Shaping a nanobody against a four-helix bundle protein

A tryptophan, the bulkiest of the amino acids, sits on a helix of our target right beside a glycine, which has no side chain at all. The target is a four-helix bundle protein from the Parcubacteria group, possibly one domain of a larger protein, and our binder is a nanobody. Every structure and every change in binding here comes from computation, and none from measurement.

Target sequence: MRRYSLGVKIDSLFADIIELISMAQFSAKEERPQTLARAITKNDCLKSMLYVLFELKGIEEKHFLELAQKIEEIGRILYGWKNQAGKPFDFTQGKQNRPKSE

Starting nanobody: QVQLQESGGGLVQPGGSLRLSCAASGLTSGYYIYSWYRQAPGKERELVATTNNISGDTQYADSVKGRFTISRDNAKNTVSLQMNSLKPEDTAVYYCNLKDYDYDTETDYWGQGTQVTVSS

Predicted structure:
């Protein structure tokens, strides 16, 4: 894939992630985890495409590192939100119910 | 290191208002849940209100709904609790809590607490 085609794909993946985040905000709480899982998959794909772009010398190392950091930040946010999405918050015990990590 | 500092507590008459503030320092990027807890003398600590840094959804204990409002300022990493129509039953030490999620890892941070006293 050429640098221009990779750039278009990367832009498309960012737009897809933004759309999925917006959908998650308006989703019923039961459907939020699945919408966020789709966003996580897109973010993982974006990370892979950025590595390919770097290997093809289509991006300088400094800029690559800056984007990789932002993609990792997005990943942490999406994963944290997904794990909390759909959980009932139990005020009677003062704790939020959530599954144990896998 | 993450640190939380509460402010805004004090003595107020019934029906009055107070605004609590919690400033967080040392945060990195991530998913955070901000909560206010309170503990009255001889009672267990209870959750009062919660929000998060991403969706901004809020939840409240039934005892404070309609009187208390949690809000956040992401630019200042500050969460606030506006407390209106205060009652003697609201007398407690109020604590700011932040849950930091790094993938599967949850870390709790607590402030030192601020005293709220509602009395004539």
């Amino acid at each position: 894939m050429r640098r221009y085609s990779l750039g278009v794909k990367i832009d498309s993946l960012f737009a897809d992630i933004i759309e999925l985040i917006s959908m998650a905000q308006f989703s019923a709480k039961e459907e939020r985890p699945q919408t966020l899982a789709r966003a996580i998959t897109k973010n993982d794909c974006l990370k892979s495409m950025l590595y390919v772009l770097f290997e093809l010398k289509g991006i300088e190392e400094k800029h690559f590192l800056e984007l990789a950091q932002k993609i990792e930040e997005i990943g942490r946010i999406l994963y944290g939100w997904k794990n909390q999405a759909g959980k009932p918050f139990d005020f009677t015990q003062g704790k939020q119910n959530r599954p144990k990590s896998e | 290191q993450v640190q939380l500092q509460e402010s805004g507590g004090g003595l107020v008459q019934p029906g009055g208002s107070l605004r609590l503030s919690c400033a967080a320092s040392g945060l990195t990027s991530g998913y955070y849940i901000y909560s206010w807890y309170r503990q009255a003398p001889g009672k267990e600590r209870e959750l009062v209100a919660t929000t998060n840094n991403i969706s901004g959804d809020t939840q409240y204990a039934d005892s404070v709904k309609g009187r208390f409002t949690i809000s956040r300022d992401n630019a200042k990493n500050t969460v606030s609790l506006q407390m209106n129509s205060l009652k003697p039953e609201d007398t407690a030490v109020y604590y700011c809590n932040l849950k930091d999620y790094d993938y599967d890892t949850e870390t709790d941070y607590w402030g030192q607490g601020t005293q709220v006293t509602v009395s004539s």

Residues are numbered sequentially along each chain, without antibody numbering. The target's Gly80 and Trp81 share their helix with Ile77, Tyr79, Asn83 and Gln84, and the loop beyond carries Phe89 and Phe91. At the start, the nanobody's three binding loops, CDR1, CDR2 and CDR3, all reach that helix, while CDR2 and the framework meet the phenylalanines. Each mutant is made from the working design, the best one so far, and compared with it.

1. Suppose we can only afford mutants predicted to bind better. Does Ser29Ala qualify? It doesn't; predicted binding is flat, so we keep the serine. This CDR1 residue hydrogen-bonds to the target's Glu73. Alanine has no hydroxyl to do that, but it still touches Glu73, and its backbone bonds to the target's Arg76, which may make up the difference.

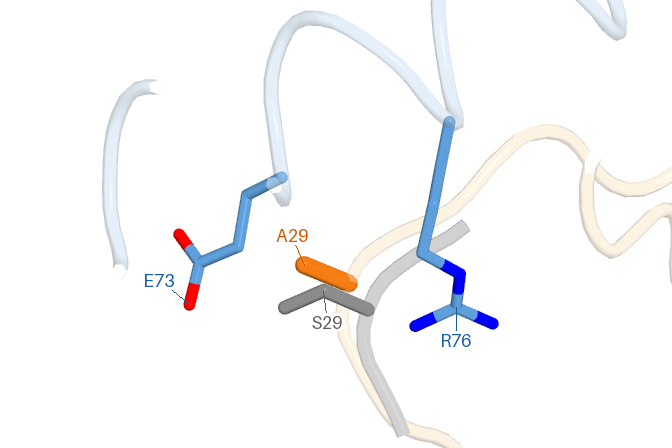
Ser29Ala beside the target's Glu73 and Arg76, with the old side chain gray, the new one orange and target residues blue. Dashes in these pictures mark polar contacts in a single prediction; the text goes by what most predictions agree on, which may be fewer bonds.

2. Is Ile33His/Glu106Tyr predicted to bind more tightly than the working design? No, about as tightly, and neither mutation stays. In CDR1, histidine rests against the target's Gln84, which isoleucine only grazes. In CDR3, tyrosine exchanges a salt bridge with the target's Arg98 for contact with its Pro99. The nanobody also moves: its Tyr103 backbone bonds to the target's Asn83, while its Asp104 lets go of Tyr79. Gains and losses plausibly cancel.

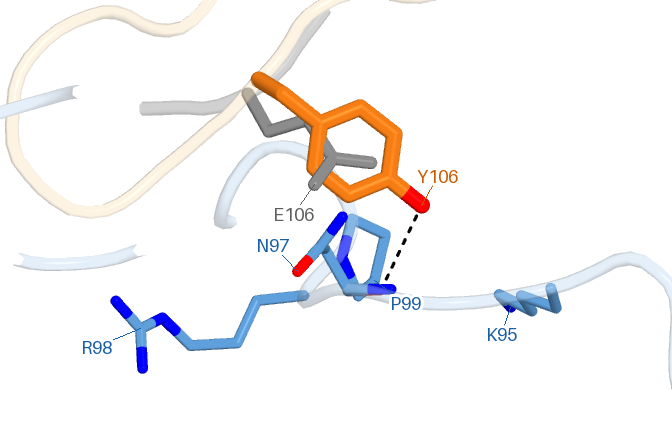
Glu106Tyr with the target's Lys95, Asn97, Arg98 and Pro99.

3. Does Asp102Trp enhance predicted binding? No, it reduces it, and the aspartate stays. This CDR3 residue only brushes the target's Arg76, and with tryptophan the complex cannot be modelled reliably. A large ring may not fit, or the loop may need aspartate for its shape, but we have no contacts to settle the matter.

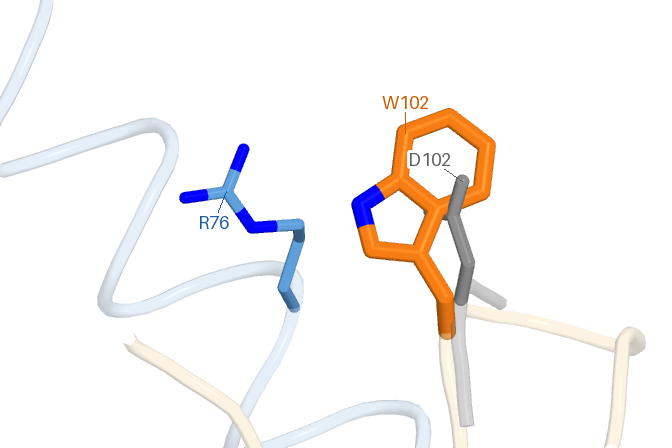
Asp102Trp near the target's Arg76.

4. How does Asp57Thr/Gln59Ser/Tyr101Phe stack up against the working design? Far behind it in predicted binding, so we drop it. In CDR2, Asp57 forms a salt bridge with the target's Arg32, and Gln59 lies against its Phe89 and Phe91; in CDR3, Tyr101 meets the target's Gln84. The mutant removes a charge, shortens a side chain and deletes a hydroxyl all at once. It yields no trustworthy structure, and we cannot single out a culprit.

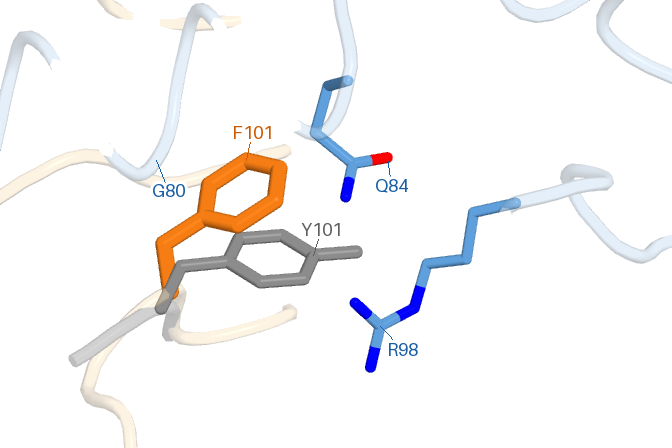
Tyr101Phe, laid onto the earlier design's pose, with the target's Gly80, Gln84 and Arg98.

5. If only a predicted gain earns a place, does Tyr31Phe/Tyr103Arg qualify? It does; modelled binding goes up, and this becomes the working design. In CDR1, phenylalanine covers the target's Gly80, Trp81 and Gln84 just as tyrosine does. In CDR3, arginine gives up tyrosine's contacts with the target's Glu72, Gly75 and Arg76, keeps Tyr79, and bonds through its backbone to Asn83. As the nanobody resettles, its Tyr101 reaches the target's Gly80 and Asn83, and its Ser55 reaches Gln25. Its Ser29 and Asp104 lose their hydrogen bonds, and its Gln59 leaves the target's Phe89. The new seating may be what helps, though neither mutation can claim the credit alone.

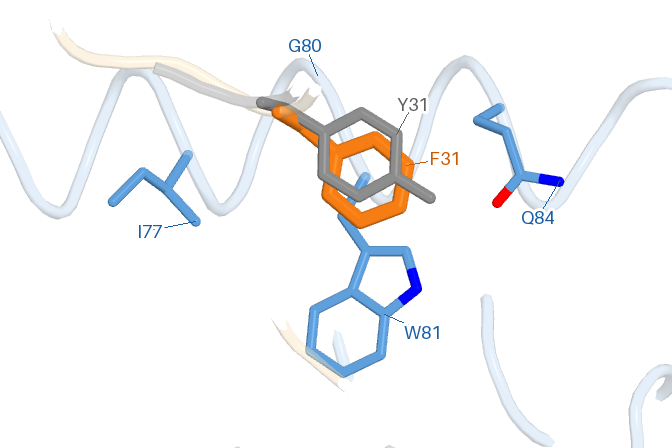
Tyr31Phe among the target's Ile77, Gly80, Trp81 and Gln84.

6. Should we expect Lys99Arg to bind more tightly than the working design? Yes, more tightly by prediction, and we carry it forward. Lysine at this CDR3 position has no lasting contact with the target. Arginine keeps the positive charge and reaches farther, yet it only skims the target's Arg98, and the nanobody's Arg103 loses its backbone bond to Asn83. These contacts do not explain the gain.

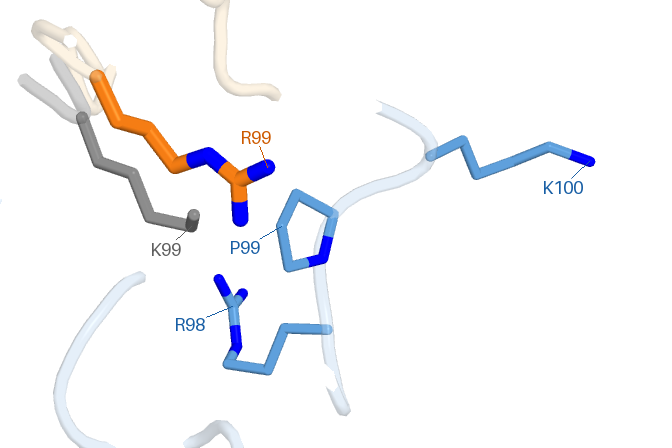
Lys99Arg near the target's Arg98, Pro99 and Lys100.

7. Does Ile33Val enhance binding in the model? Yes, it does, and valine joins the working design. Isoleucine in CDR1 by now presses against the target's Gln84, whereas valine, one carbon smaller, hardly reaches it. Less contact can thus go with a better prediction. Perhaps the smaller side chain eases crowding, though the contacts alone do not show that.

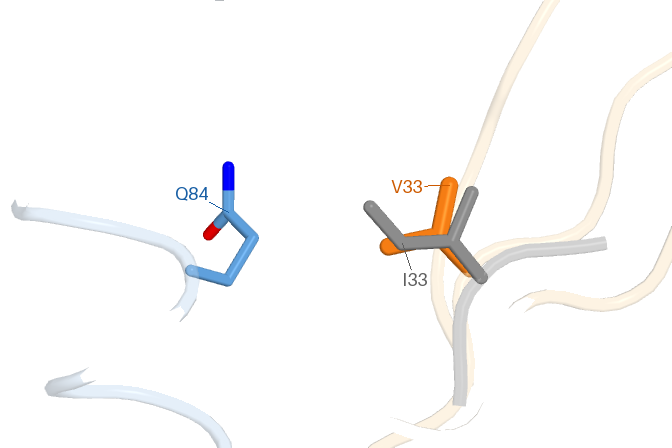
Ile33Val beside the target's Gln84.

8. Where does Ile54Phe stand against the working design on predicted binding? Roughly level, so isoleucine stays. Both side chains touch the target's Ile77 and Trp81 from CDR2. The ring extends to the target's Ile21, and the nanobody's Phe31 picks up Ile77, but the backbone bond from position 54 to the target's Gln25 disappears. Extra hydrophobic contact seems to be offset by the lost polar one.

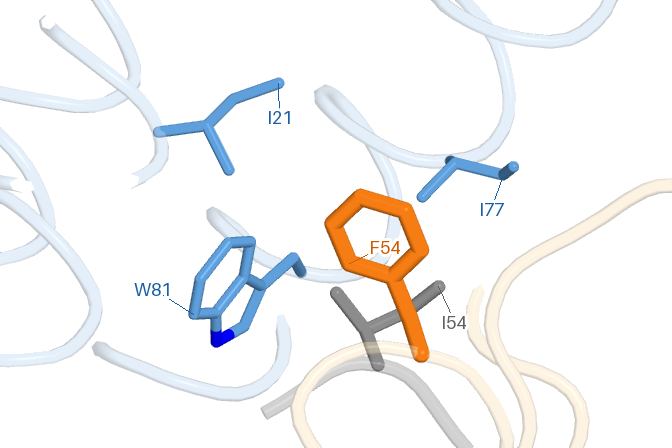
Ile54Phe with the target's Ile21, Ile77 and Trp81.

9. With room only for predicted improvements, does Ser29Thr/Ser35Ile/Ile54Phe make the cut? It does; computed binding rises, and all three mutations enter the working design. Threonine gives up serine's hydrogen bond to the target's Arg76, but stays against Glu73 and adds Ile77. Isoleucine at 35, also in CDR1, lies against the target's Phe89, which serine scarcely reaches. Phe54 makes the same trade as before. Since that was neutral alone, the gain probably needs one or both CDR1 mutations, each of which adds carbon beside a hydrophobic target residue.

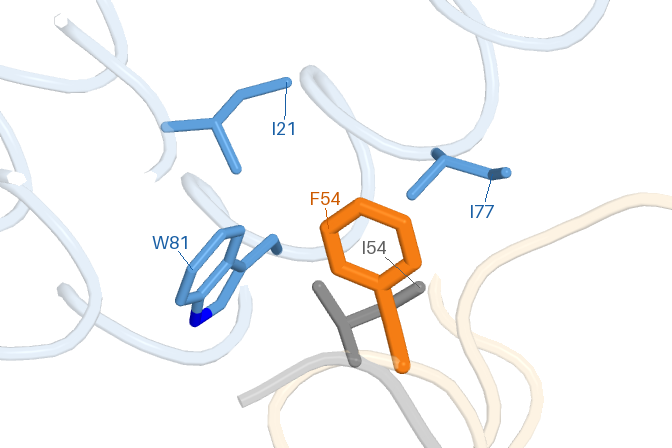
Ile54Phe, as part of the triple mutant, with the target's Ile21, Ile77 and Trp81.

10. Is Phe31Leu expected to hold the target more tightly than the working design does? No, far less tightly by prediction, and we keep phenylalanine. Its ring spans the target's Ile77, Gly80, Trp81 and Gln84, while leucine retains only Gly80 and Trp81. The nanobody's Asp102, Thr105 and Glu106 also lose their hydrogen bonds to the target's Asn83. Being hydrophobic is apparently not enough: a flat ring can lie close over the glycine, and may help hold CDR3 in place.

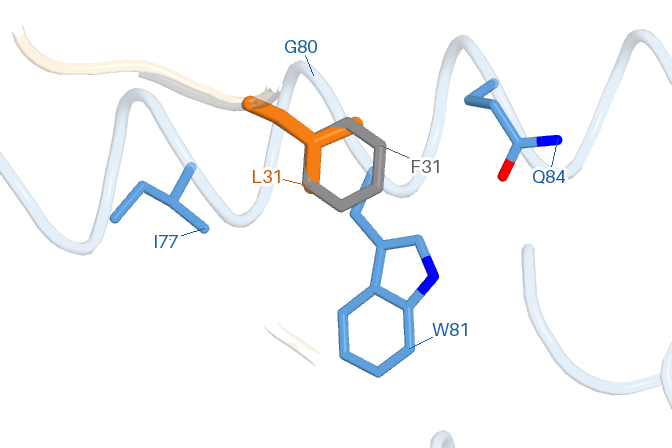
Phe31Leu among the target's Ile77, Gly80, Trp81 and Gln84.

11. Does Asp100Glu enhance predicted binding? No, it is essentially unaltered, and the aspartate stays. Neither acid makes a persistent contact with the target from this CDR3 position, so lengthening the side chain while keeping its charge has little to act on.

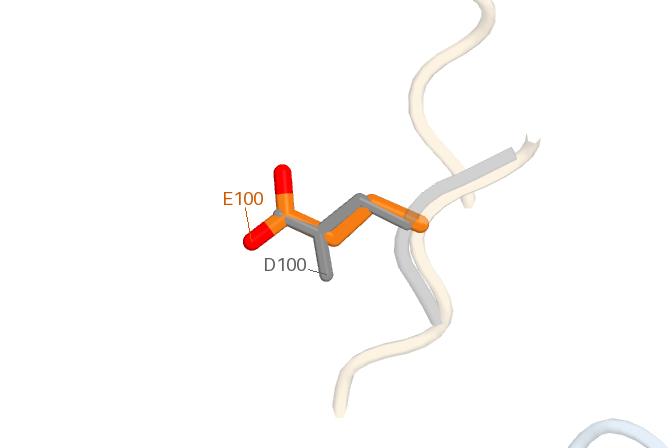
Asp100Glu, with no target residue close enough to be drawn.

12. How does Phe31Trp/Asp57Tyr compare with the working design? Far behind it in the prediction, and we discard both mutations. Tryptophan may be too large for the place phenylalanine fills over the target's Gly80, and tyrosine cannot replace aspartate's salt bridge to the target's Arg32. Either could be responsible, and no dependable model of the complex emerges to tell us which.

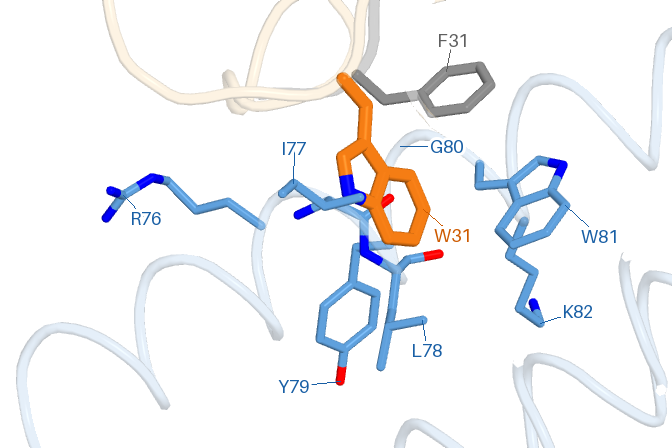
Phe31Trp, laid onto the earlier design's pose, along the target's helix from Arg76 to Lys82.

13. On a budget reserved for predicted gains, does Tyr101Asn qualify? It doesn't; modelled binding falls sharply, so tyrosine remains. From CDR3, its ring covers the target's Gly80, Asn83 and Gln84, of which asparagine keeps only Gly80. The nanobody's Asp102 and Thr105 lose their backbone bonds to Asn83, and its Glu106 leaves the target's Lys87. New contacts, from its Val33 to Gln84 and its Arg103 backbone to Tyr79, do not compensate. The ring seems to brace the whole loop against the helix.

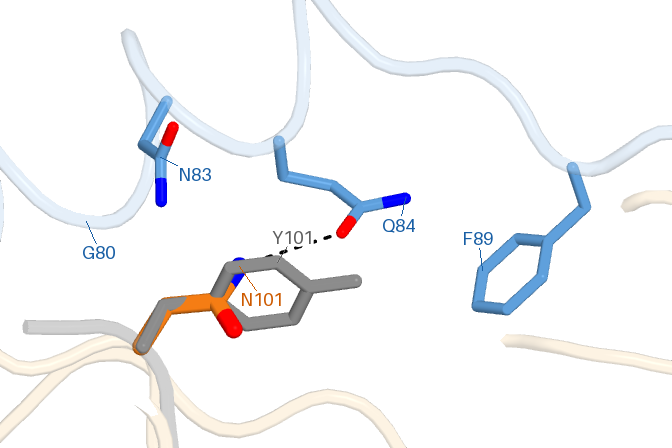
Tyr101Asn with the target's Gly80, Asn83, Gln84 and Phe89.

14. Is Thr105Ser predicted to bind more tightly than the working design? No, about as tightly, and we keep threonine. This CDR3 residue hydrogen-bonds to the target's Asn83 through its backbone, which serine does equally, so the missing methyl group appears to matter little.

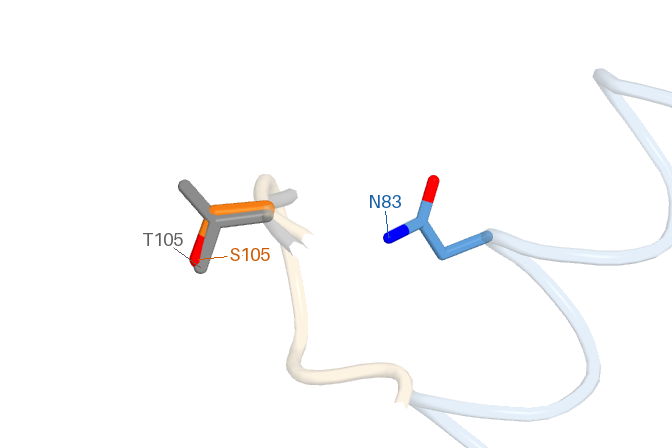
Thr105Ser beside the target's Asn83.

15. Does Ser55Leu strengthen computed binding? No, it is about the same, and serine stays. Leucine in CDR2 preserves the contact with the target's Trp81 and adds Gln25, but the nanobody's Thr29 slips away from the target's Ile77. That looks like an even exchange.

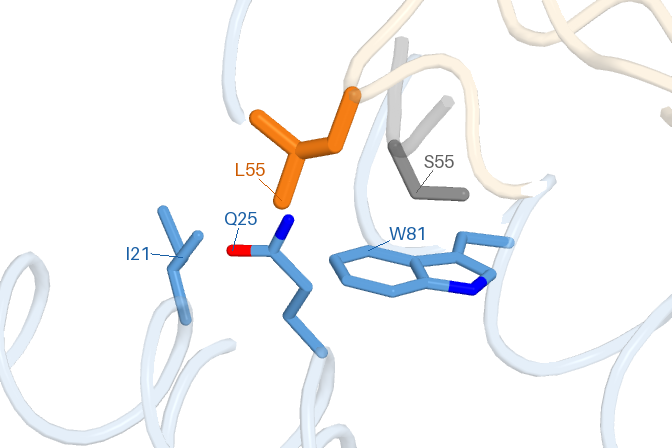
Ser55Leu near the target's Ile21, Gln25 and Trp81.

16. How does Phe31Val/Phe54Trp/Tyr101His stack up against the working design? Far behind it on predicted binding, and none of it is kept. The mutant shrinks both rings that lie over the target's Gly80 and enlarges the one against its Ile21, Ile77 and Trp81. No credible complex results. The earlier single mutants make positions 31 and 101 likely suspects, but tryptophan at 54 has no test of its own.

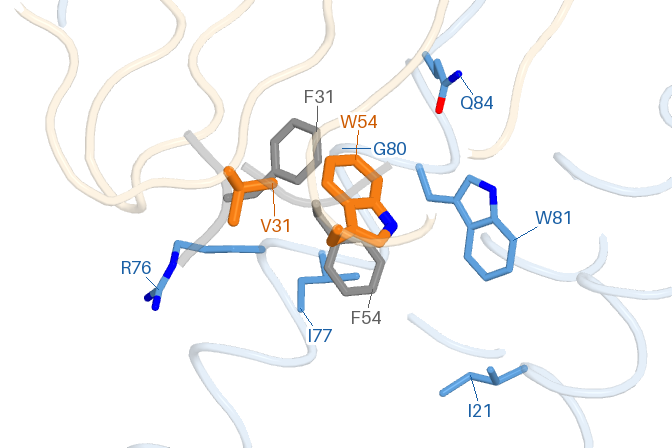
Phe54Trp and Phe31Val with the target's Ile21, Arg76, Ile77, Gly80, Trp81 and Gln84.

17. If we pay only for better predicted binding, does Arg99Asn/Asp104Asn qualify? It doesn't; the prediction worsens, and the working design stands. The nanobody's Arg99 by now lies against the target's Pro99 and forms a salt bridge with its Glu102; the shorter, neutral asparagine does neither. Position 104, also in CDR3, is marginal to the interface with either residue. The nanobody shifts too, its Val33 leaving the target's Phe89 and its Glu106 leaving Asn83 and Lys87. Losing arginine is the likelier cause, though the pair is not separated.

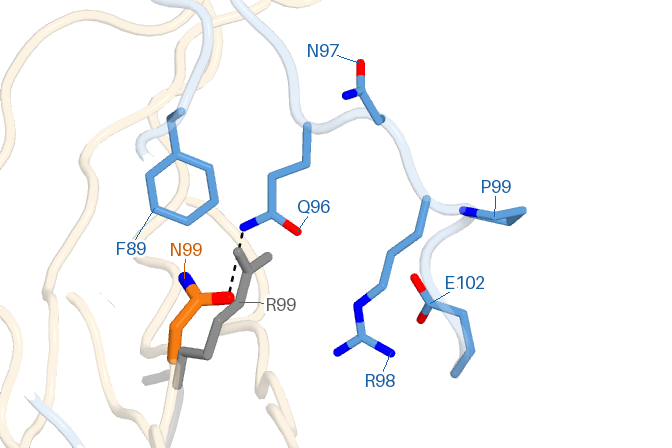
Arg99Asn near the target's Phe89, Gln96, Asn97, Arg98, Pro99 and Glu102.

The best design overall is therefore the one from mutant 9, carrying Ser29Thr/Tyr31Phe/Ile33Val/Ser35Ile/Ile54Phe/Lys99Arg/Tyr103Arg. It is predicted to bind far better than the starting nanobody, and its interface is modelled with confidence.

Final nanobody: QVQLQESGGGLVQPGGSLRLSCAASGLTTGFYVYIWYRQAPGKERELVATTNNFSGDTQYADSVKGRFTISRDNAKNTVSLQMNSLKPEDTAVYYCNLRDYDRDTETDYWGQGTQVTVSS

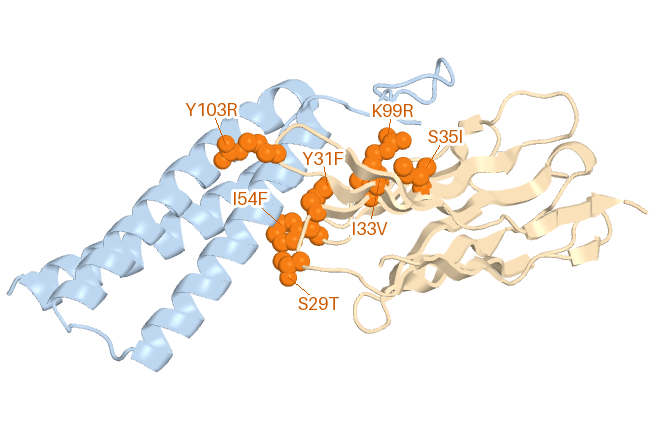
The whole final complex, with the target pale blue, the nanobody pale orange and side chains that differ from the start as orange spheres.

So what does this target want? The predictions favor, above all, aromatic rings over its Gly80: phenylalanine at nanobody position 31, beside the target's Trp81, and tyrosine at 101, beside its Asn83 and Gln84. Around these they favor threonine at 29 and a hydrophobic residue at 54 against the target's Ile77. Valine at 33 and isoleucine at 35 meet its Phe89, next to the nanobody's Leu47, Thr50, Gln59 and Ala61, which together cover Phe89 and Phe91.

At the edges, the favored design pairs opposite charges: the nanobody's Asp57 with the target's Arg32, its Arg99 with the target's Glu102, and its Glu106 with the target's Lys87. CDR3 also hydrogen-bonds to the target's Asn83 and, through Arg103, to Tyr79. Nanobody positions 55, 100 and 105 tolerate the mutations tried, without benefit. The predictions argue against tryptophan at 102 and, less certainly, against removing the charge at 57 or 99, which is tested only alongside other mutations. Most clearly, they argue against trading the ring at 31 or 101 for a smaller, non-aromatic side chain.